# Nanobody substitutions against a bacterial ArsR-family regulator

The target was a bacterial transcriptional regulator of the ArsR family. The site addressed by the nanobody combined the end of a helix, the loop following it, neighbouring strands and a small part of another helix.

Target sequence: MWLLSLMAYHSTSLAALFHALSDPTRLAVTEALCDGPQPVSRLAAPHDMALPSFLKHLKVLEAAGVTTSEKQGRTRIVALRTERLAEGQDWFAERRRLWSDRFDALEAHLDRTQETPK

Starting nanobody sequence: EVQLVESGGGLVQAGGSLRLFCAASGFTVSSYGMAWLRQAPGKRREWVATIYSKGNIYYADSVKDRFTISRDNAKNTVSLQMNSLKPEDTAIYFCARMTTSSFPWNLENYGYWGQGTQVTVSS

Predicted complex (target, then binder):
Amino acid sequence: MWLLSLMAYHSTSLAALFHALSDPTRLAVTEALCDGPQPVSRLAAPHDMALPSFLKHLKVLEAAGVTTSEKQGRTRIVALRTERLAEGQDWFAERRRLWSDRFDALEAHLDRTQETPK
Amino acid sequence: EVQLVESGGGLVQAGGSLRLFCAASGFTVSSYGMAWLRQAPGKRREWVATIYSKGNIYYADSVKDRFTISRDNAKNTVSLQMNSLKPEDTAIYFCARMTTSSFPWNLENYGYWGQGTQVTVSS
Repeated sequence: MWLLSLMAYHSTSLAALFHALSDPTRLAVTEALCDGPQPVSRLAAPHDMALPSFLKHLKVLEAAGVTTSEKQGRTRIVALRTERLAEGQDWFAERRRLWSDRFDALEAHLDRTQETPK
Repeated sequence: EVQLVESGGGLVQAGGSLRLFCAASGFTVSSYGMAWLRQAPGKRREWVATIYSKGNIYYADSVKDRFTISRDNAKNTVSLQMNSLKPEDTAIYFCARMTTSSFPWNLENYGYWGQGTQVTVSS
């Protein structure tokens, strides 16, 4: 069981991306970074948890490629990797396009069958 | 069409001040990260200051406490107030729009650029 969960995290697949974003804390962190980079201390401040526990969330995000970080002086600054998020956006856009194509095909079929056969 | 037009450059003595303006068209400045970058003769273009859409601001260490980036949403402009100017601030200054909300010092994060305005600081 533990090994299966670890193996799911070895992939850079879309499943790893969605898993990283499925947690309320990690989703909130991702949203906070939409307005530019933030220091770890500021990202942690609104969350009621010990710093080591919060850092595990950041490790999950970074391992999934959602975030990256750099040291700036004595602080660590975290930023989004928007190219990774674009992969998820592209997946949703393709699914929506495929659904629209099937609706258009159904509509065309219904238009043909509504013409009087006799 | 996205367009950025810089103005306000000129010749100024060391210790003086200048205010640069960037007029944006084709988009709303408050919806994107907006930045000033500069390029001195024979040097690479370098980041100066960025303001993100909700007001998060970053400055390069070399200009911190001397320069102030701001925007005017009503006029759709971004400006750079430059105080205590030094000869090493001499450069062409560019207004730019970010394509992502990542690190402002990485020039690959900017997709649109103005033509630039020259700032020359004499000693």

All structures here were computed models, and all binding outcomes were predictions drawn from them, not measurements. Residues are numbered sequentially along each chain, not by an antibody scheme.

In the starting model, the binder's CDR2 lay against target Asp35, Gly36 and Pro37. CDR3 reached target Cys34 and Thr82 and covered the strand surface around Glu70, Ile77 and Ala79. Each mutant was compared with the parent sequence, meaning the best design up to that point.

## F103Q

This CDR3 substitution was predicted to be strongly deleterious. Binder Phe103 had rested against target Pro37, Thr68, Ser69, Glu70, Ile77 and Ala79, whereas the glutamine mutant could not be placed reliably. A flexible, polar amide was probably a poor replacement for a ring that covered so much surface.

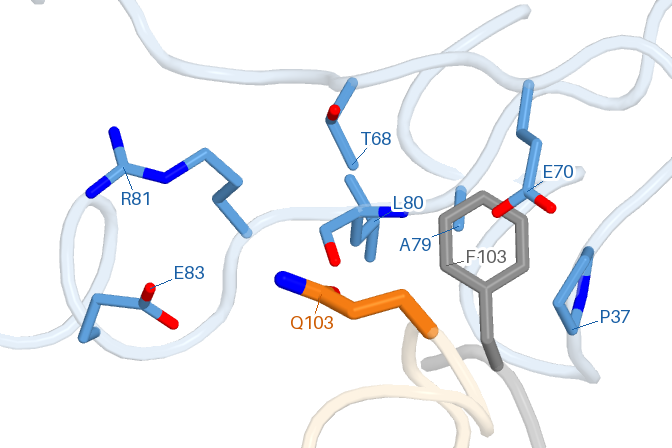
F103Q near target Pro37, Thr68, Glu70 and Ala79, with the old side chain gray, the new one orange and target residues blue. Each close-up shows one of several predicted models, with close polar atoms joined by dashes; some don't hold up in repeat predictions, and the text doesn't count them.

## N56H

Histidine at this CDR2 position was predicted to be neutral. Binder Asn56 had hydrogen-bonded to the backbone of target Asp35 and Pro37, while His56 leaned on Gln38 instead. The new contact may have roughly offset the lost bonds, and the parent sequence kept asparagine.

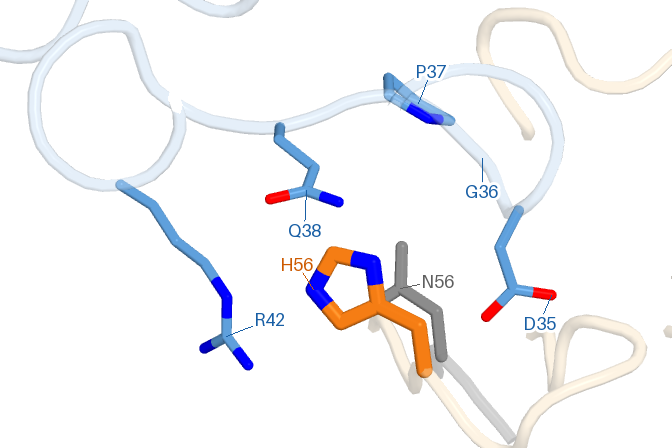
N56H beside target Asp35, Gly36, Pro37 and Gln38.

## T100S

T100S, in CDR3, was predicted to leave binding about the same and was not adopted. Binder Thr100 had formed a hydrogen bond with target Thr82; serine stayed in contact without that bond. This suggested that neither the bond nor the threonine methyl contributed much.

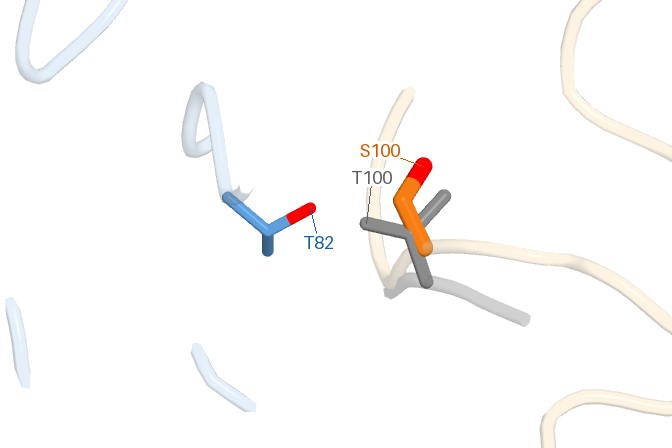
T100S next to target Thr82.

## W105L

Replacing this CDR3 tryptophan with leucine was predicted to diminish binding sharply. Binder Trp105 had hydrogen-bonded to target Glu70 and lain against both Glu70 and Gln72. The mutant gave no dependable binding geometry, plausibly because leucine has neither the broad ring nor its hydrogen-bond donor.

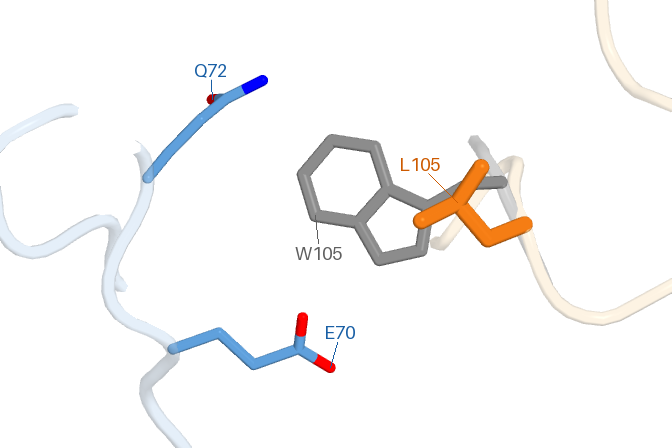
W105L laid onto the earlier design's pose, with target Glu70 and Gln72.

## S101G

The S101G mutant was predicted to be deleterious. In CDR3, Ser101 had made a hydrogen bond to the backbone of target Cys34. With glycine, the binder's placement became uncertain. Removing the side chain probably cost a contact and may also have loosened the loop.

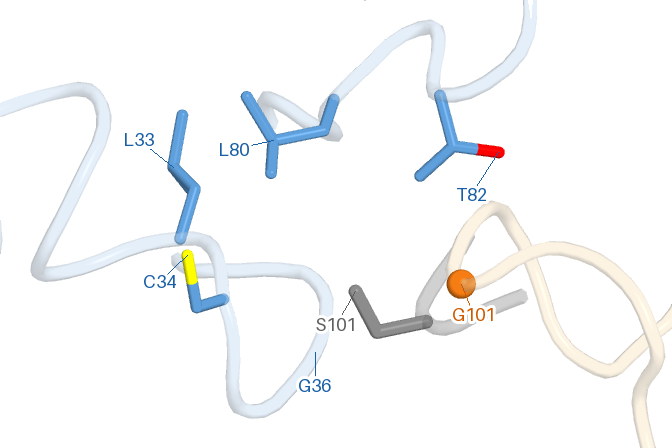
S101G among target Leu33, Cys34, Gly36, Leu80 and Thr82.

## N56I

Isoleucine at binder position 56 was predicted to boost binding greatly. It gave up asparagine's hydrogen bonds and settled against target Asp35, Gly36 and Gln38. The backbone hydrogen bonds from binder Ser53 and Lys54 to target Asp35 also disappeared.

Exposed hydrogen bonds compete with water, so a branched hydrophobic side chain fitted along the loop may have been worth more. The more polar histidine had engaged only Gln38. N56I entered the parent sequence.

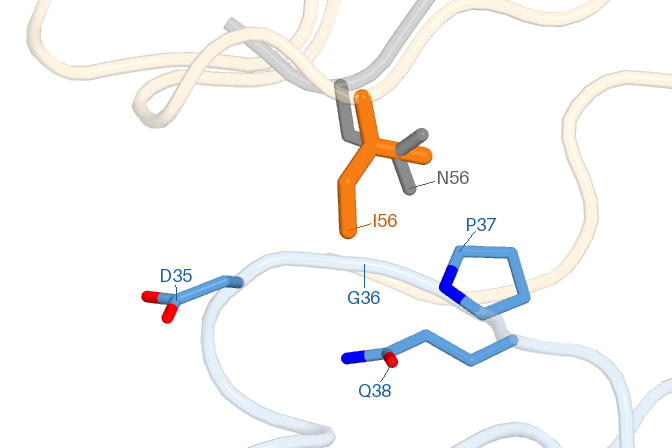
N56I alongside target Asp35, Gly36, Pro37 and Gln38.

## S101L

On the N56I background, S101L was predicted to be beneficial. Binder Ser101 by then only grazed its surroundings, while leucine made fuller contact with target Cys34 and Thr82. Together with the glycine result, this suggested that the position rewarded filling the space between those residues. The substitution was carried forward.

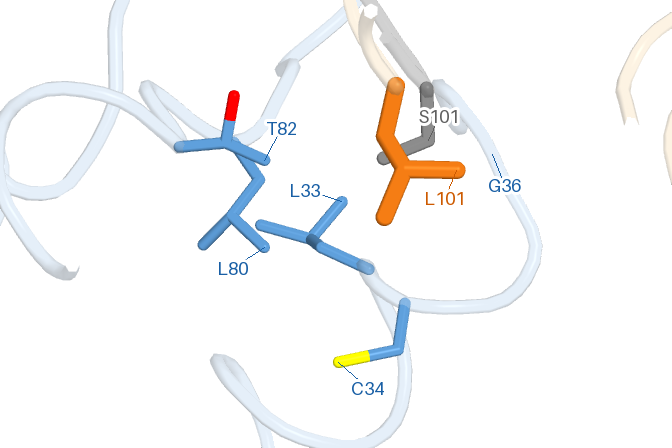
S101L with target Cys34, Thr82 and their neighbours.

## N106H

This CDR3 mutant was predicted to boost binding. Binder Asn106 had scarcely reached target Glu70, but histidine both lay against it and hydrogen-bonded to it. The larger imidazole probably brought a donor within range of the carboxylate. The parent sequence became N56I/S101L/N106H.

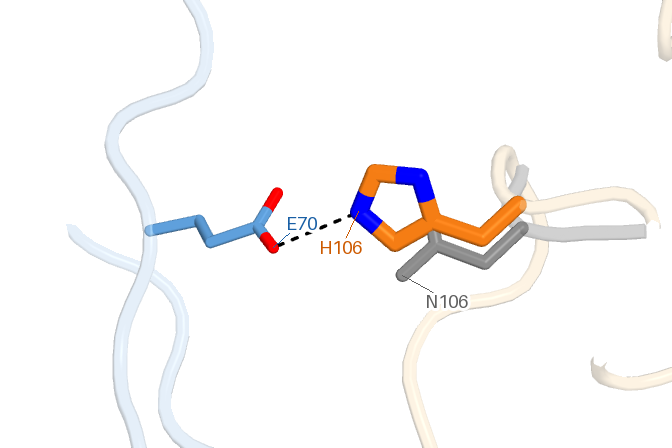
N106H beside target Glu70.

## Y58F

Removing the hydroxyl from CDR2 Tyr58 was predicted to be neutral. The hydrogen bond to the backbone of target Pro37 was lost, but the ring remained against Pro37 and Ile77. Binder Tyr59 also gained a backbone hydrogen bond to target Gln72. The hydroxyl therefore looked dispensable, although that new bond may have compensated. The parent sequence retained tyrosine.

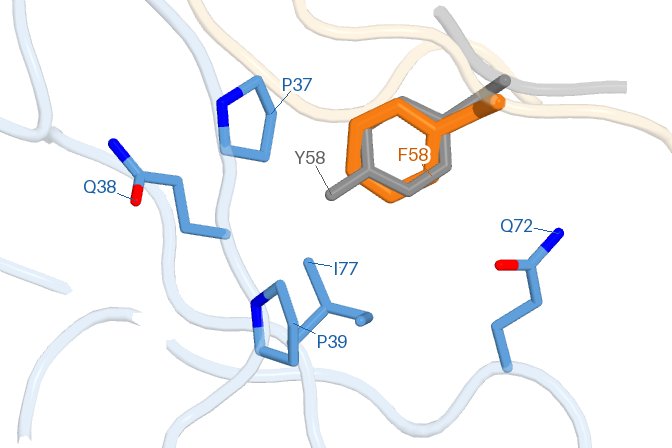
Y58F near target Pro37, Gln72 and Ile77.

## Y58E

Glutamate at the same position was predicted to be highly deleterious. It formed a salt bridge with target Arg42 but lost tyrosine's contacts with Pro37 and Ile77. Elsewhere, binder Trp47 met target Gln72, binder Leu101 exchanged target Thr82 for Gly36, and binder Ile56 lost Gly36. The charge pair apparently could not make up for uncovering a hydrophobic patch.

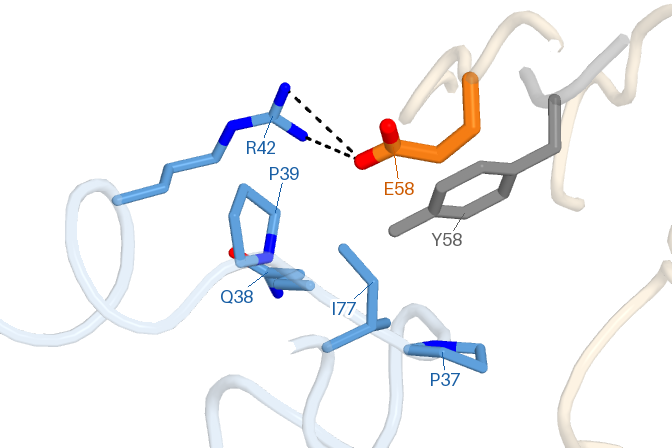
Y58E with target Pro37, Arg42 and Ile77.

## W105Y

W105Y was predicted to diminish binding. In the parent sequence, Trp105 hydrogen-bonded to target Glu70 and rested on Gln72 and Ile77. Tyrosine preserved the bond and the Gln72 contact but lost Ile77. The smaller ring thus seemed to do only part of the indole's job.

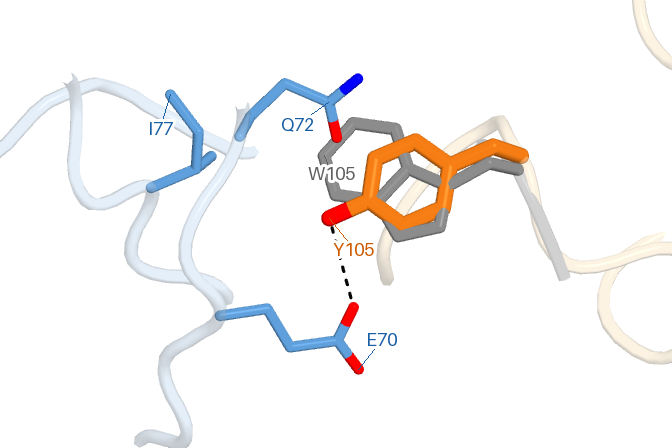
W105Y near target Glu70, Gln72 and Ile77.

## Y58I

Isoleucine in place of binder Tyr58 was predicted to diminish binding severely. It only brushed target Pro37, with no hydrogen bond and no contact with Ile77. Binder Trp47 gained contact with target Gln72, and target Gly36 passed from binder Ile56 to Leu101. Since phenylalanine had been tolerated, the position appeared to need the reach and flat face of an aromatic ring as well as hydrophobicity.

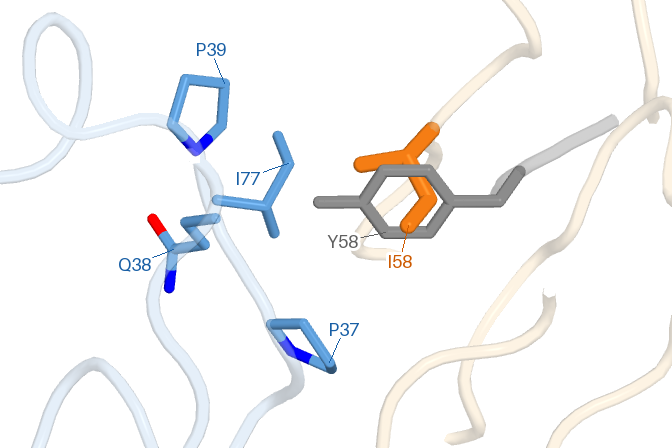
Y58I beside target Pro37, Gln38, Pro39 and Ile77.

## P104F

In CDR3, P104F was predicted to be strongly deleterious. Neither side chain did much directly: proline skimmed target Pro37, and phenylalanine skimmed Gln72. However, binder Tyr58 no longer rested on target Pro37 and Ile77, and binder Ile56 left target Gly36, although binder Trp105 gained contact with target Glu70. Proline may have held CDR3 in a shape that let both loops seat together.

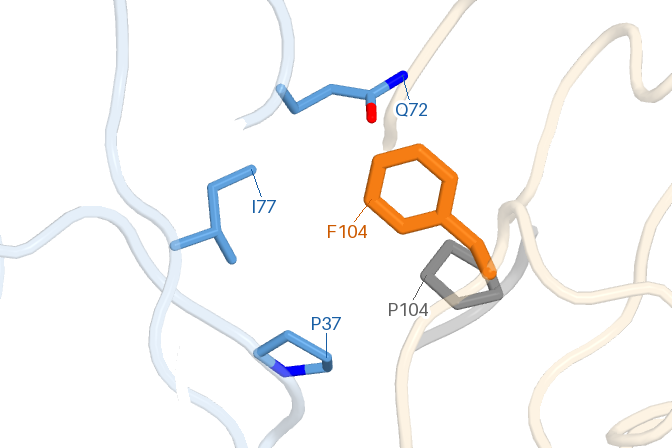
P104F with target Pro37, Gln72 and Ile77.

## W105N

Asparagine at binder position 105 was predicted to diminish binding greatly. It made only marginal contact with target Glu70 and Gln72, losing the hydrogen bond and the Ile77 contact. Although an amide can donate a hydrogen bond, this one was probably too short to replace the indole.

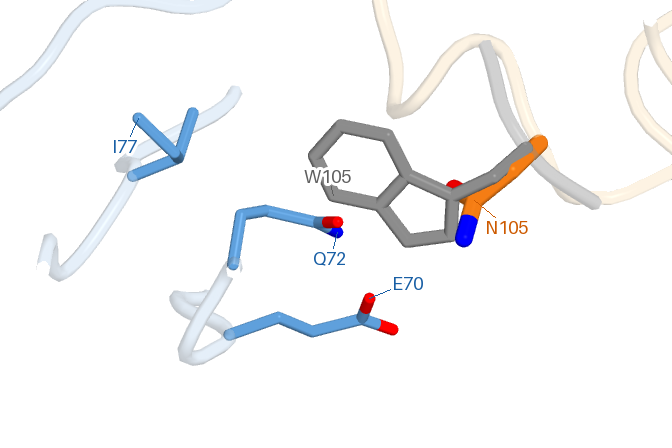
W105N alongside target Glu70, Gln72 and Ile77.

## S102I

The CDR3 substitution S102I was predicted to be highly deleterious. Binder Ser102 had lightly touched target Pro37, Ala79 and Leu80, whereas isoleucine sat against Thr68 and Ala79. These added contacts did not explain the result. A bulky, branched residue might have strained the loop next to binder Phe103, but that remained speculation.

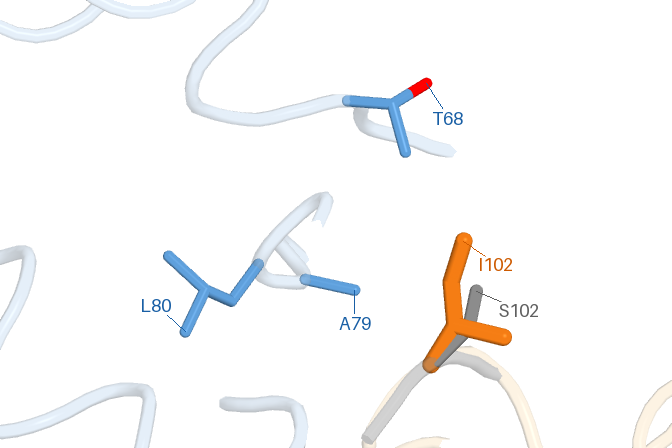
S102I near target Thr68, Ala79 and Leu80.

## N56I/S101L/N106H and the target's preferences

The best design overall carried N56I/S101L/N106H. It was predicted to bind far better than the starting nanobody, and its interface was modelled with confidence.

Final nanobody sequence: EVQLVESGGGLVQAGGSLRLFCAASGFTVSSYGMAWLRQAPGKRREWVATIYSKGIIYYADSVKDRFTISRDNAKNTVSLQMNSLKPEDTAIYFCARMTTLSFPWHLENYGYWGQGTQVTVSS

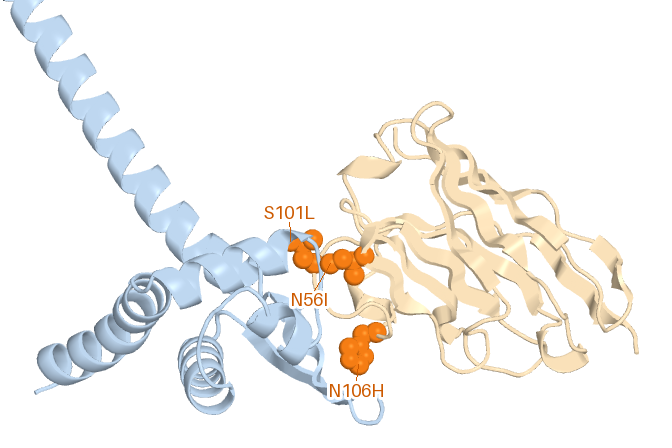
The whole final complex, with the target pale blue, the binder pale orange and the side chains of N56I/S101L/N106H as orange spheres.

The predictions favored an interface carried by aromatic binder residues. Phe103 covered the target strands from Thr68 to Glu70 and at Ile77 and Ala79. Tyrosine or phenylalanine at binder position 58 spanned target Pro37 and Ile77. At binder position 105, tryptophan did best, donating a hydrogen bond to target Glu70 while covering Gln72 and Ile77.

Around that core, the models preferred hydrophobic side chains at binder positions 56 and 101: isoleucine along target Asp35, Gly36 and Gln38, and leucine against target Cys34 and Thr82. They also preferred histidine at binder position 106 as a further partner for target Glu70.

The predictions argued against the non-aromatic replacements tried at binder positions 58, 103 and 105, against glycine at 101, and against bulky replacements for Ser102 or Pro104. An added contact or salt bridge did not by itself improve predicted binding, and a residue that hardly touched the target was not necessarily free to change.